Substitutions in an antibody Fv against a YhcN/YlaJ family sporulation lipoprotein

The surface this Fv covers is built from helices, short stretches of strand and the loops between them, and it mixes aromatic and aliphatic side chains with charged ones. It belongs to a YhcN/YlaJ family sporulation lipoprotein from Bacillaceae. All structures and outcomes here are computed, and none has been checked by experiment.

Target sequence: MIKRTNPEPMDIINGMDEKDEKGLISKVKETVANEDTIYDVIVVKNDKKIIVAYKVKHLQRFHMKKIEKTVTEHLEEKFPKNDFIVSSDYKIFLESVRLNELLKEKDVPEKKARKKFKEIEELQKELI

Starting design: VH: QVQLVQSGAELKKPGSSVKVSCKASGYTFTLHSMNWVKQAPGQGLEWIGRIFPFNGRTHYNQDFKDKATLTVDKSTNTAYMELSSLRSEDTAVYYCARGLPIGLEDWGQGTLVTVSS VL: DIQMTQSPSTLSASVGDRVTITCKASENIEEDVSWYQQKPGKAPKLLIYGADSLQTGVPSRFSGSGSGTDFTLTISSLQPDDFATYYCGQDMDEIFTFGQGTKVEVK

In silico complex, binder last:
Amino acid sequence: MIKRTNPEPMDIINGMDEKDEKGLISKVKETVANEDTIYDVIVVKNDKKIIVAYKVKHLQRFHMKKIEKTVTEHLEEKFPKNDFIVSSDYKIFLESVRLNELLKEKDVPEKKARKKFKEIEELQKELI
Amino acid sequence: QVQLVQSGAELKKPGSSVKVSCKASGYTFTLHSMNWVKQAPGQGLEWIGRIFPFNGRTHYNQDFKDKATLTVDKSTNTAYMELSSLRSEDTAVYYCARGLPIGLEDWGQGTLVTVSS
Amino acid sequence: DIQMTQSPSTLSASVGDRVTITCKASENIEEDVSWYQQKPGKAPKLLIYGADSLQTGVPSRFSGSGSGTDFTLTISSLQPDDFATYYCGQDMDEIFTFGQGTKVEVK
């Protein structure tokens, strides 16, 4: 059984429980997707940490760091209880998609999912 | 389960217009783009464009920007594609497809539009 | 727009053959390639995303590889169910584009 909206307690990666804070992942995606330079947003949550990765319009690739800063500030302002890992980098985007697909599999080990999440976080730090 | 159910086949005369619907179920409609794809008889796939239902933003293949208009009705979870000024080369099967970060994962059954005089 | 040039356009093969289909992008698209299978009268089905990742439920005889501009789809041992048309697709810069397709047919 796969439950996309109610991951087990503090180590849940694939979004928020509808009962707990209905639509947090949805609200995060919508906040980011309102940026006209951005499309194809992926959001993956591990406890308070949220990875937000997206594709950027070709003409805006020279402004990736500015876009990341703007998006981060907006998300931190709107969702102050969460820590955001924001990336315009395609490799981070793809790895986040892969993690999300892993979470759809039956009986995915929680330790494997958390390890993957941490690796993505560390990869983003290397790109700063 | 994700389902995309398209409206039925259309037989149209040149110069008229057609509006194809795609009703979505089994997922949160506003969180994913809805894409439209043309396949003329015996031909390959041609992406027309997509719409993001939460804000109505669209991306169009340049070849279709004067041909196709994409809209959504969030209250009925339905996407629409209108084709204008129909010509014989618009004869094709038209698909809707849900866009995910991984690509076009879920597809409708297709709608045949036939344009003949 | 980023163009995807797919080859060959038609491929004749027998059950058990190793089949390789290539797709070349007109500019660097990283790994933003997806592969689709389509059988007559049916909608396309996503097989591979991110150049090399299998979609859930896709048999392991399918594999993808490549980065940058050159990508391949490989069927290691063709099965009767694999006679179909295959497309690559990319979505790197707002405009999604498909390759022209490769029809894999019985030899």
């Amino acid at each position: 059984m796969i439950k996309r909206t109610n991951p087990e307690p503090m180590d849940i990666i694939n979004g928020m429980d509808e009962k707990d804070e209905k639509g947090l992942i949805s609200k995060v995606k919508e906040t980011v997707a309102n940026e006209d330079t951005i499309y194809d947003v992926i959001v993956v949550k591990n406890d308070k940490k949220i990875i937000v990765a997206y594709k950027v319009k070709h003409l805006q690739r020279f402004h990736m760091k500015k876009i990341e800063k703007t998006v981060t500030e907006h998300l931190e302002e709107k969702f102050p209880k969460n820590d955001f890992i924001v990336s315009s980098d395609y490799k981070i985007f793809l790895e986040s998609v892969r993690l999300n697909e892993l979470l759809k599999e039956k009986d995915v080990p929680e330790k494997k999912a958390r390890k993957k999440f941490k690796e993505i976080e560390e990869l983003q730090k290397e790109l700063i | 389960q994700v389902q995309l159910v398209q409206s039925g086949a259309e037989l149209k005369k040149p110069g008229s217009s057609v509006k194809v619907s795609c009703k979505a179920s089994g997922y949160t409609f506003t969180l994913h783009s809805m894409n439209w794809v043309k396949q003329a008889p015996g031909q390959g796939l041609e992406w027309i464009g997509r719409i993001f239902p939460f804000n109505g933003r669209t991306h169009y293949n340049q070849d279709f920007k004067d041909k196709a208009t994409l809209t959504v009705d969030k209250s009925t979870n339905t996407a629409y594609m209108e084709l204008s000024s129909l010509r014989s080369e618009d004869t094709a099967v038209y698909y809707c497809a849900r866009g995910l970060p991984i690509g076009l994962e879920d597809w409708g059954q297709g709608t045949l539009v036939t344009v003949s005089s | 727009d980023i163009q995807m040039t797919q080859s060959p356009s038609t491929l004749s093969a027998s059950v058990g053959d190793r089949v390789t289909i290539t797709c070349k992008a007109s500019e660097n698209i990283e790994e933003d390639v997806s592969w689709y299978q389509q059988k007559p009268g049916k909608a396309p089905k996503l097989l591979i995303y991110g150049a090399d990742s299998l979609q859930t439920g896709v048999p392991s005889r399918f594999s993808g590889s490549g980065s940058g501009t050159d990508f391949t789809l490989t069927i290691s041992s063709l099965q009767p169910d694999d006679f179909a048309t295959y497309y690559c697709g990319q979505d790197m810069d707002e405009i999604f584009t498909f390759g022209q397709g490769t029809k894999v047919e019985v030899k």

Numbering is sequential along each chain, and binder residues are marked VH or VL. Each round modifies the running best, initially the starting design, and is compared with it.

Round 1 makes the substitution VL Y49P, and the predicted hold on the target is looser. The framework tyrosine lies against V97 and E101 on a target helix, whereas the proline variant cannot be placed on the target with confidence. Proline removes a broad aromatic surface and restricts the backbone, and either could explain the loss. The tyrosine stays.

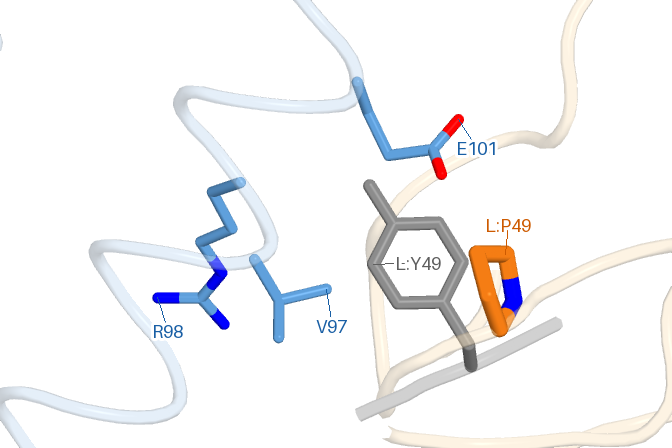
VL Y49P beside target V97, R98 and E101, with the old side chain in gray, the new one in orange and target residues in blue. The close-ups each come from a single predicted structure, whose polar contacts are dashed; a bond that most other predictions lack is treated as absent in the text.

Carrying VH L31D and VL G50S in round 2, the binder is expected to attach much less firmly. VH L31, in CDR-H1, touches target S26 and forms a backbone hydrogen bond with K29, while the backbone of VL G50, in CDR-L2, bonds to target R98. The variant has no reliable binding geometry. An aspartate near target E30 could be repelled, and a serine could crowd the space that glycine leaves, but their effects cannot be separated here. Both are dropped.

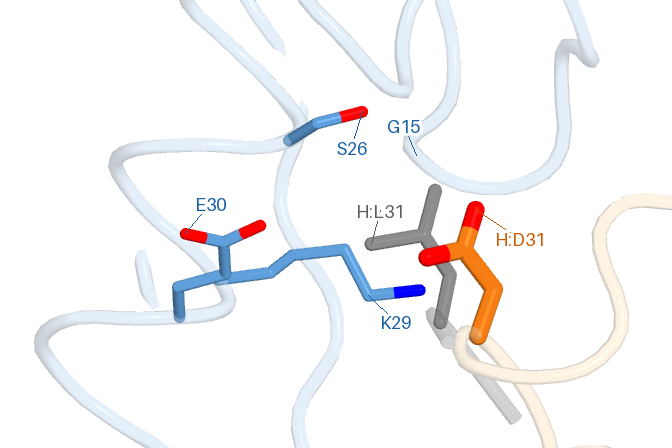
VH L31D with target G15, S26, K29 and E30.

In round 3, the modelled grip of the VL D32S variant neither tightens nor loosens appreciably. This CDR-L1 aspartate forms a salt bridge with target K55 and rests on Y90, with a backbone hydrogen bond. Serine still touches and hydrogen-bonds to Y90, but the salt bridge goes, as does a bond from VL D93 to the backbone of target H58. The charge pair seems dispensable in this setting, perhaps because VL D91 also pairs with K55. With nothing gained, the aspartate remains.

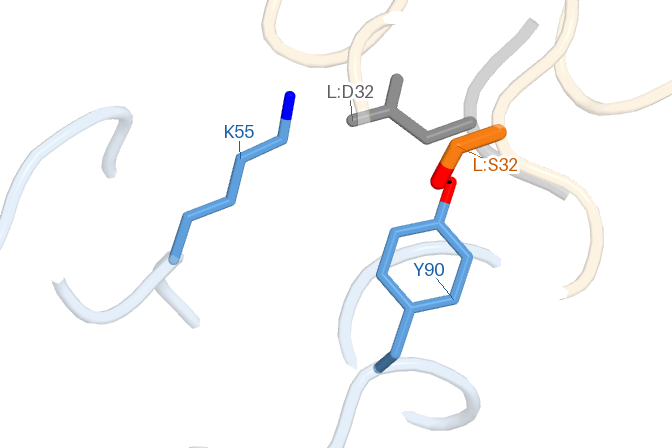
VL D32S with target K55 and Y90.

Applied in round 4, VH E105D and VL E27D are predicted to be about neutral for binding. Both keep the charge and shorten the side chain. VH E105, in CDR-H3, loses its salt bridge to target K104, and VL E27, in CDR-L1, loses its faint contact with target H58. Some CDR-H3 packing against target I42 and V97 also disappears, along with the backbone bond from VL M92 to target Y39. The contacts do not explain why this costs so little. Neither substitution is kept.

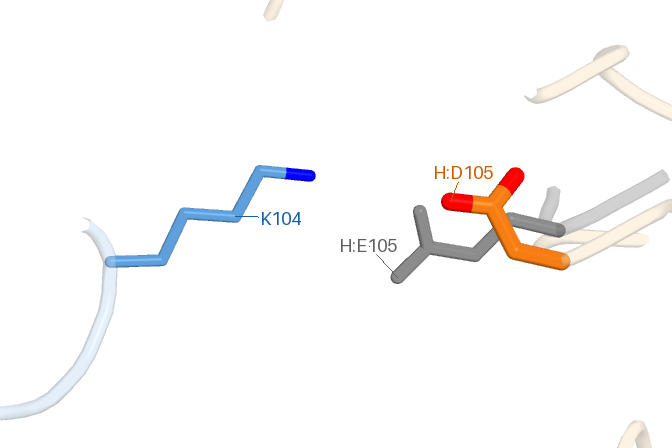
VH E105D with target K104.

Round 5 introduces VL E30L and VL M92L, and the computed hold is tighter. These positions, in CDR-L1 and CDR-L3, both lie against target Y90 before and after, although the backbone bond from VL 92 to target Y39 is absent in this model. Leucine offers the aromatic ring a nonpolar surface, without the cost of partly burying glutamate or ordering a flexible methionine. That is a plausible source of the gain, though neither substitution is tested alone. Both enter the running best.

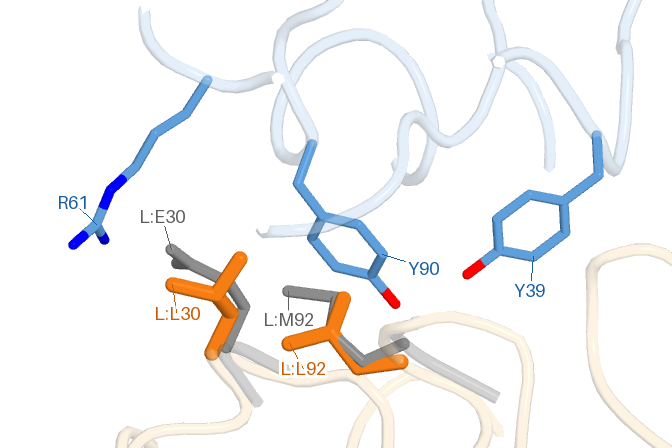
VL M92L and VL E30L with target Y39, R61 and Y90.

With VH N55Y in round 6, the binder is predicted to attach less firmly. The CDR-H2 asparagine only grazes target A33, while tyrosine presses against it and adds a hydrogen bond to N34. These added contacts do not account for the decline. One possibility is that the loop accommodates asparagine more easily than a bulky ring. The asparagine is retained.

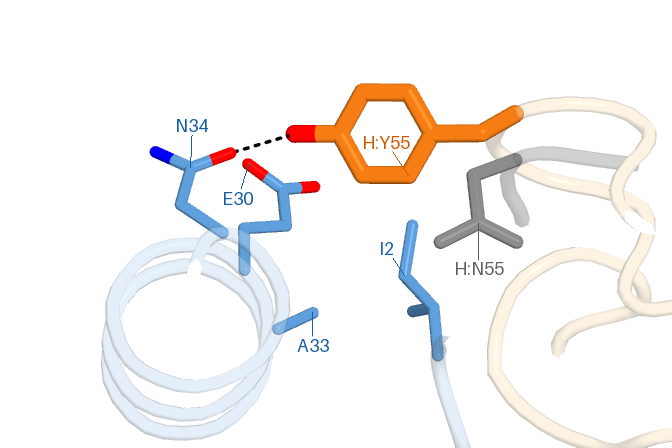
VH N55Y with target I2, E30, A33 and N34.

In round 7, the variant with VH F52L and VH G99P has a tighter predicted grip. In CDR-H2, VH F52 brushes target Y39 and D40, and its replacement just reaches A33. VH 99, in CDR-H3, makes no lasting target contact as either residue. Its neighbor VH L100, however, now packs against target E101, while VH H59 leaves target Y39. Proline may steady CDR-H3 in a useful shape, or the smaller leucine may let the binder settle differently. The two are carried forward together.

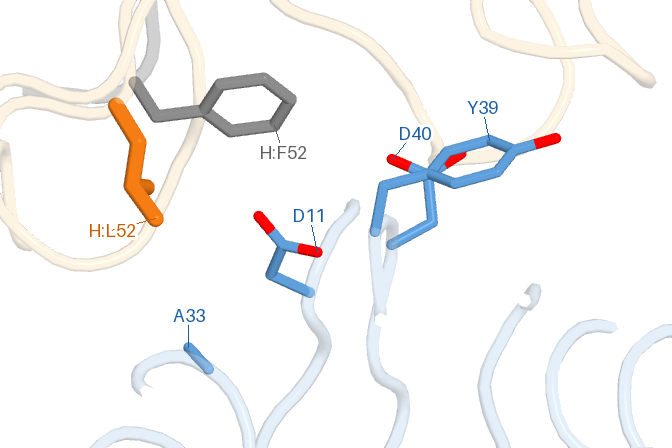
VH F52L with target D11, A33, Y39 and D40.

Applied alone in round 8, VL D91G is predicted to benefit binding. The CDR-L3 aspartate forms a salt bridge with target K55 but also sits near the negative charge of target D40. Glycine removes both interactions and has a backbone hydrogen bond to K55, and VL D32 gains a backbone bond to target Y90. Relief from repulsion and crowding probably outweighs the lost charge pair. A salt bridge can be a poor bargain when it draws a carboxylate toward another acid. The glycine joins the running best.

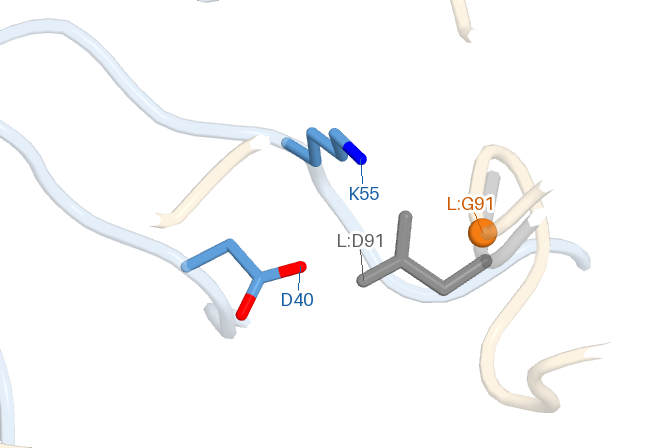
VL D91G with target D40 and K55.

Round 9 tries VH I102L, and the modelled hold is looser. The CDR-H3 isoleucine sits on the hydrophobic patch of target F93, L94 and V97. Leucine touches the same residues and extends to Y90, while VL D32 loses a hydrogen bond to that tyrosine. Since the two side chains have the same volume, shape is the likely issue, with leucine branching farther out and perhaps disturbing the arrangement around Y90. Isoleucine stays.

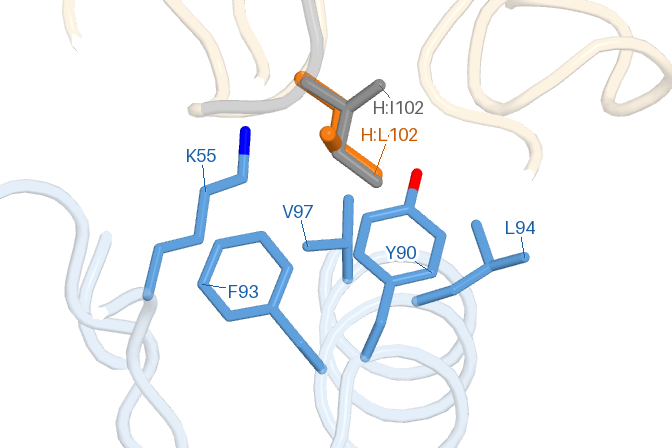
VH I102L with target K55, Y90, F93, L94 and V97.

Carrying VL L30F and VL E94V in round 10, the binder is expected to attach with about equal firmness. Phenylalanine rests on target Y90 as leucine does, and the CDR-L3 valine keeps glutamate's contacts with target Y39 and K57. The binder shifts, gaining contacts from VL E31 to target L94 and from the VL G50 backbone to target R98. It loses VH L100 packing on target V97 and a VL D32 hydrogen bond to Y90. Gains and losses may cancel, and the running best is unchanged.

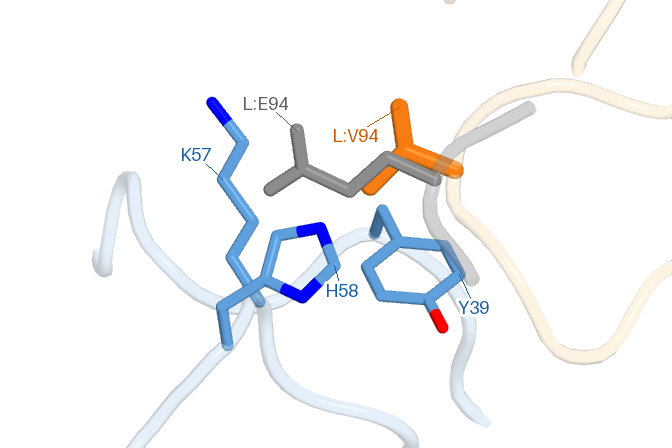
VL E94V with target Y39, K57 and H58.

In round 11, the predicted grip of the variant with VL G50S and VL G91Y loosens sharply. VL G50 lightly touches target L94 and R98, whereas serine packs against L94. The new tyrosine keeps the backbone bond to target K55 and contacts Y39. The binder moves on the target, so that VH R57 no longer bonds to the backbone of E35 and I38, and VH P101 leaves D40. Added bulk at one or both glycines probably pushes the Fv out of place. Both substitutions are discarded.

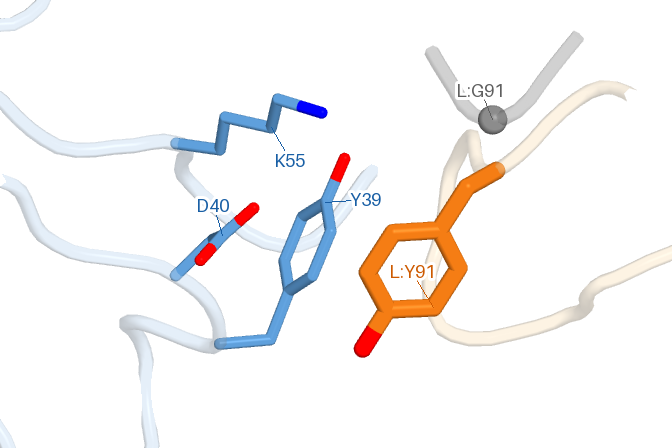
VL G91Y with target Y39, D40 and K55.

Applied in round 12, VL G50A and VL Q55N are predicted to be detrimental to binding. Alanine presses on target L94, while VL 55, also in CDR-L2, only skims target E101 as either residue. VL Y49 loses contact with target R98, VH L100 leaves target V97, and VL D32 loses a hydrogen bond to target Y90. Every variant with a side chain at VL 50 has fared worse, suggesting little room there, although each includes a second substitution. Neither change is adopted.

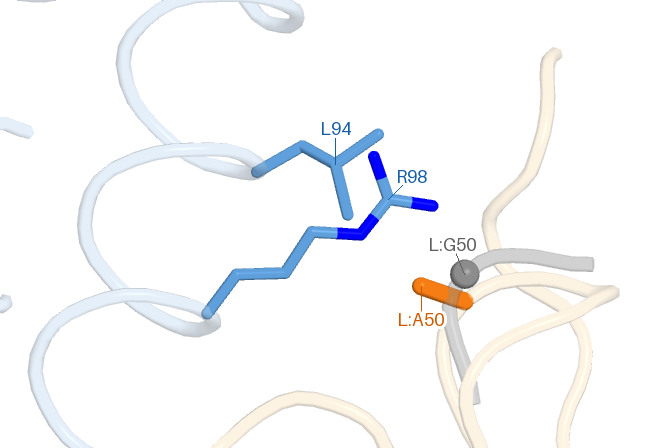
VL G50A with target L94 and R98.

Round 13 makes VH H32W, and the computed hold is essentially neither tighter nor looser. The CDR-H1 histidine is in marginal contact with target K29. Tryptophan instead meets target M16, as does VH R98, but VH R57 loses its bonds to the backbone of target E35 and I38. The new packing may merely offset those bonds. The histidine remains.

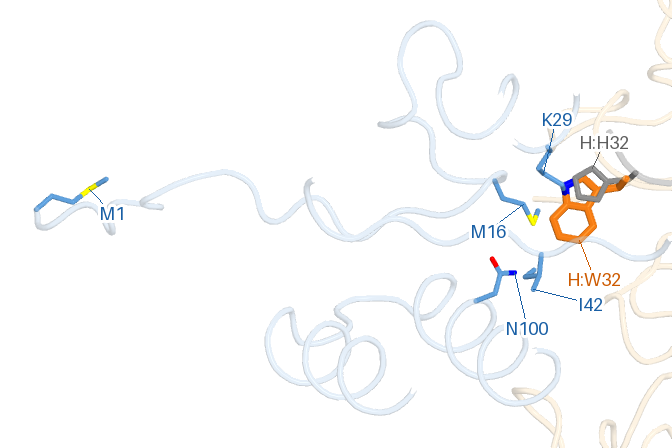
VH H32W with target M1, M16, K29, I42 and N100.

With VL S53E in round 14, the binder is expected to attach less firmly. The CDR-L2 serine hydrogen-bonds to target R98, and glutamate lies along that arginine and forms a salt bridge. The binder shifts, however, and VL D32 loses its hydrogen bonding to target Y90. VL D52 already pairs with R98 in the starting design, so a longer acid next door may add little while displacing the light chain. Serine is kept.

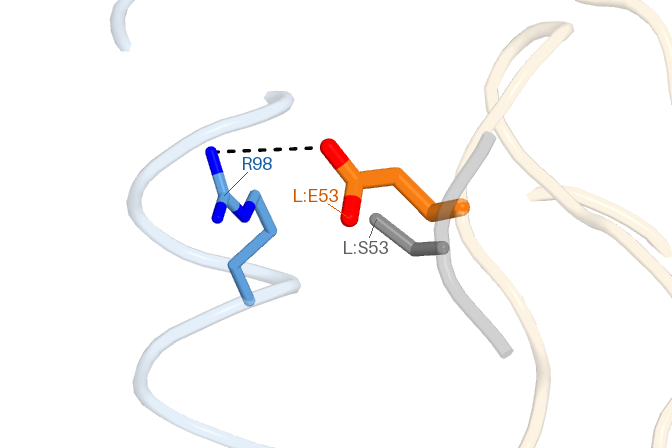
VL S53E with target R98.

The best design overall comes from round 8 and carries VH F52L, VH G99P, VL E30L, VL D91G and VL M92L. Its predicted binding is far better than that of the start, and its interface is modelled with confidence.

Final design: VH: QVQLVQSGAELKKPGSSVKVSCKASGYTFTLHSMNWVKQAPGQGLEWIGRILPFNGRTHYNQDFKDKATLTVDKSTNTAYMELSSLRSEDTAVYYCARPLPIGLEDWGQGTLVTVSS VL: DIQMTQSPSTLSASVGDRVTITCKASENILEDVSWYQQKPGKAPKLLIYGADSLQTGVPSRFSGSGSGTDFTLTISSLQPDDFATYYCGQGLDEIFTFGQGTKVEVK

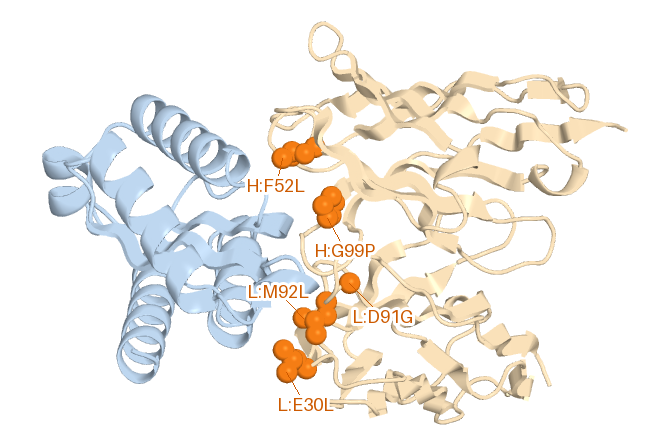
The whole final complex, with the target in pale blue, the binder in pale orange and side chains that differ from the start as orange spheres.

The predictions favor close nonpolar coverage of target Y90, F93, L94 and V97. Leucines at VL 30 and VL 92 meet Y90, VH L100, P101 and I102 cover the adjoining patch, and isoleucine is preferred to leucine at VH 102. The aromatic VL Y49 lies across target V97, R98 and E101, while VH L31 and F54 cover the helix from target S26 to N34.

Around this core, the models favor polar contacts that leave the binder's position undisturbed. VL D32 engages target K55 and Y90, VL D52 and the small S53 meet target R98, and VH R57 bonds to the backbone of target E35 and I38. Glycine suits VL 91 and, less certainly, VL 50. The predictions argue against an acid near target D40, proline at VL 49, tyrosine at VH 55, and extra bulk or new salt bridges that come at the expense of the existing fit.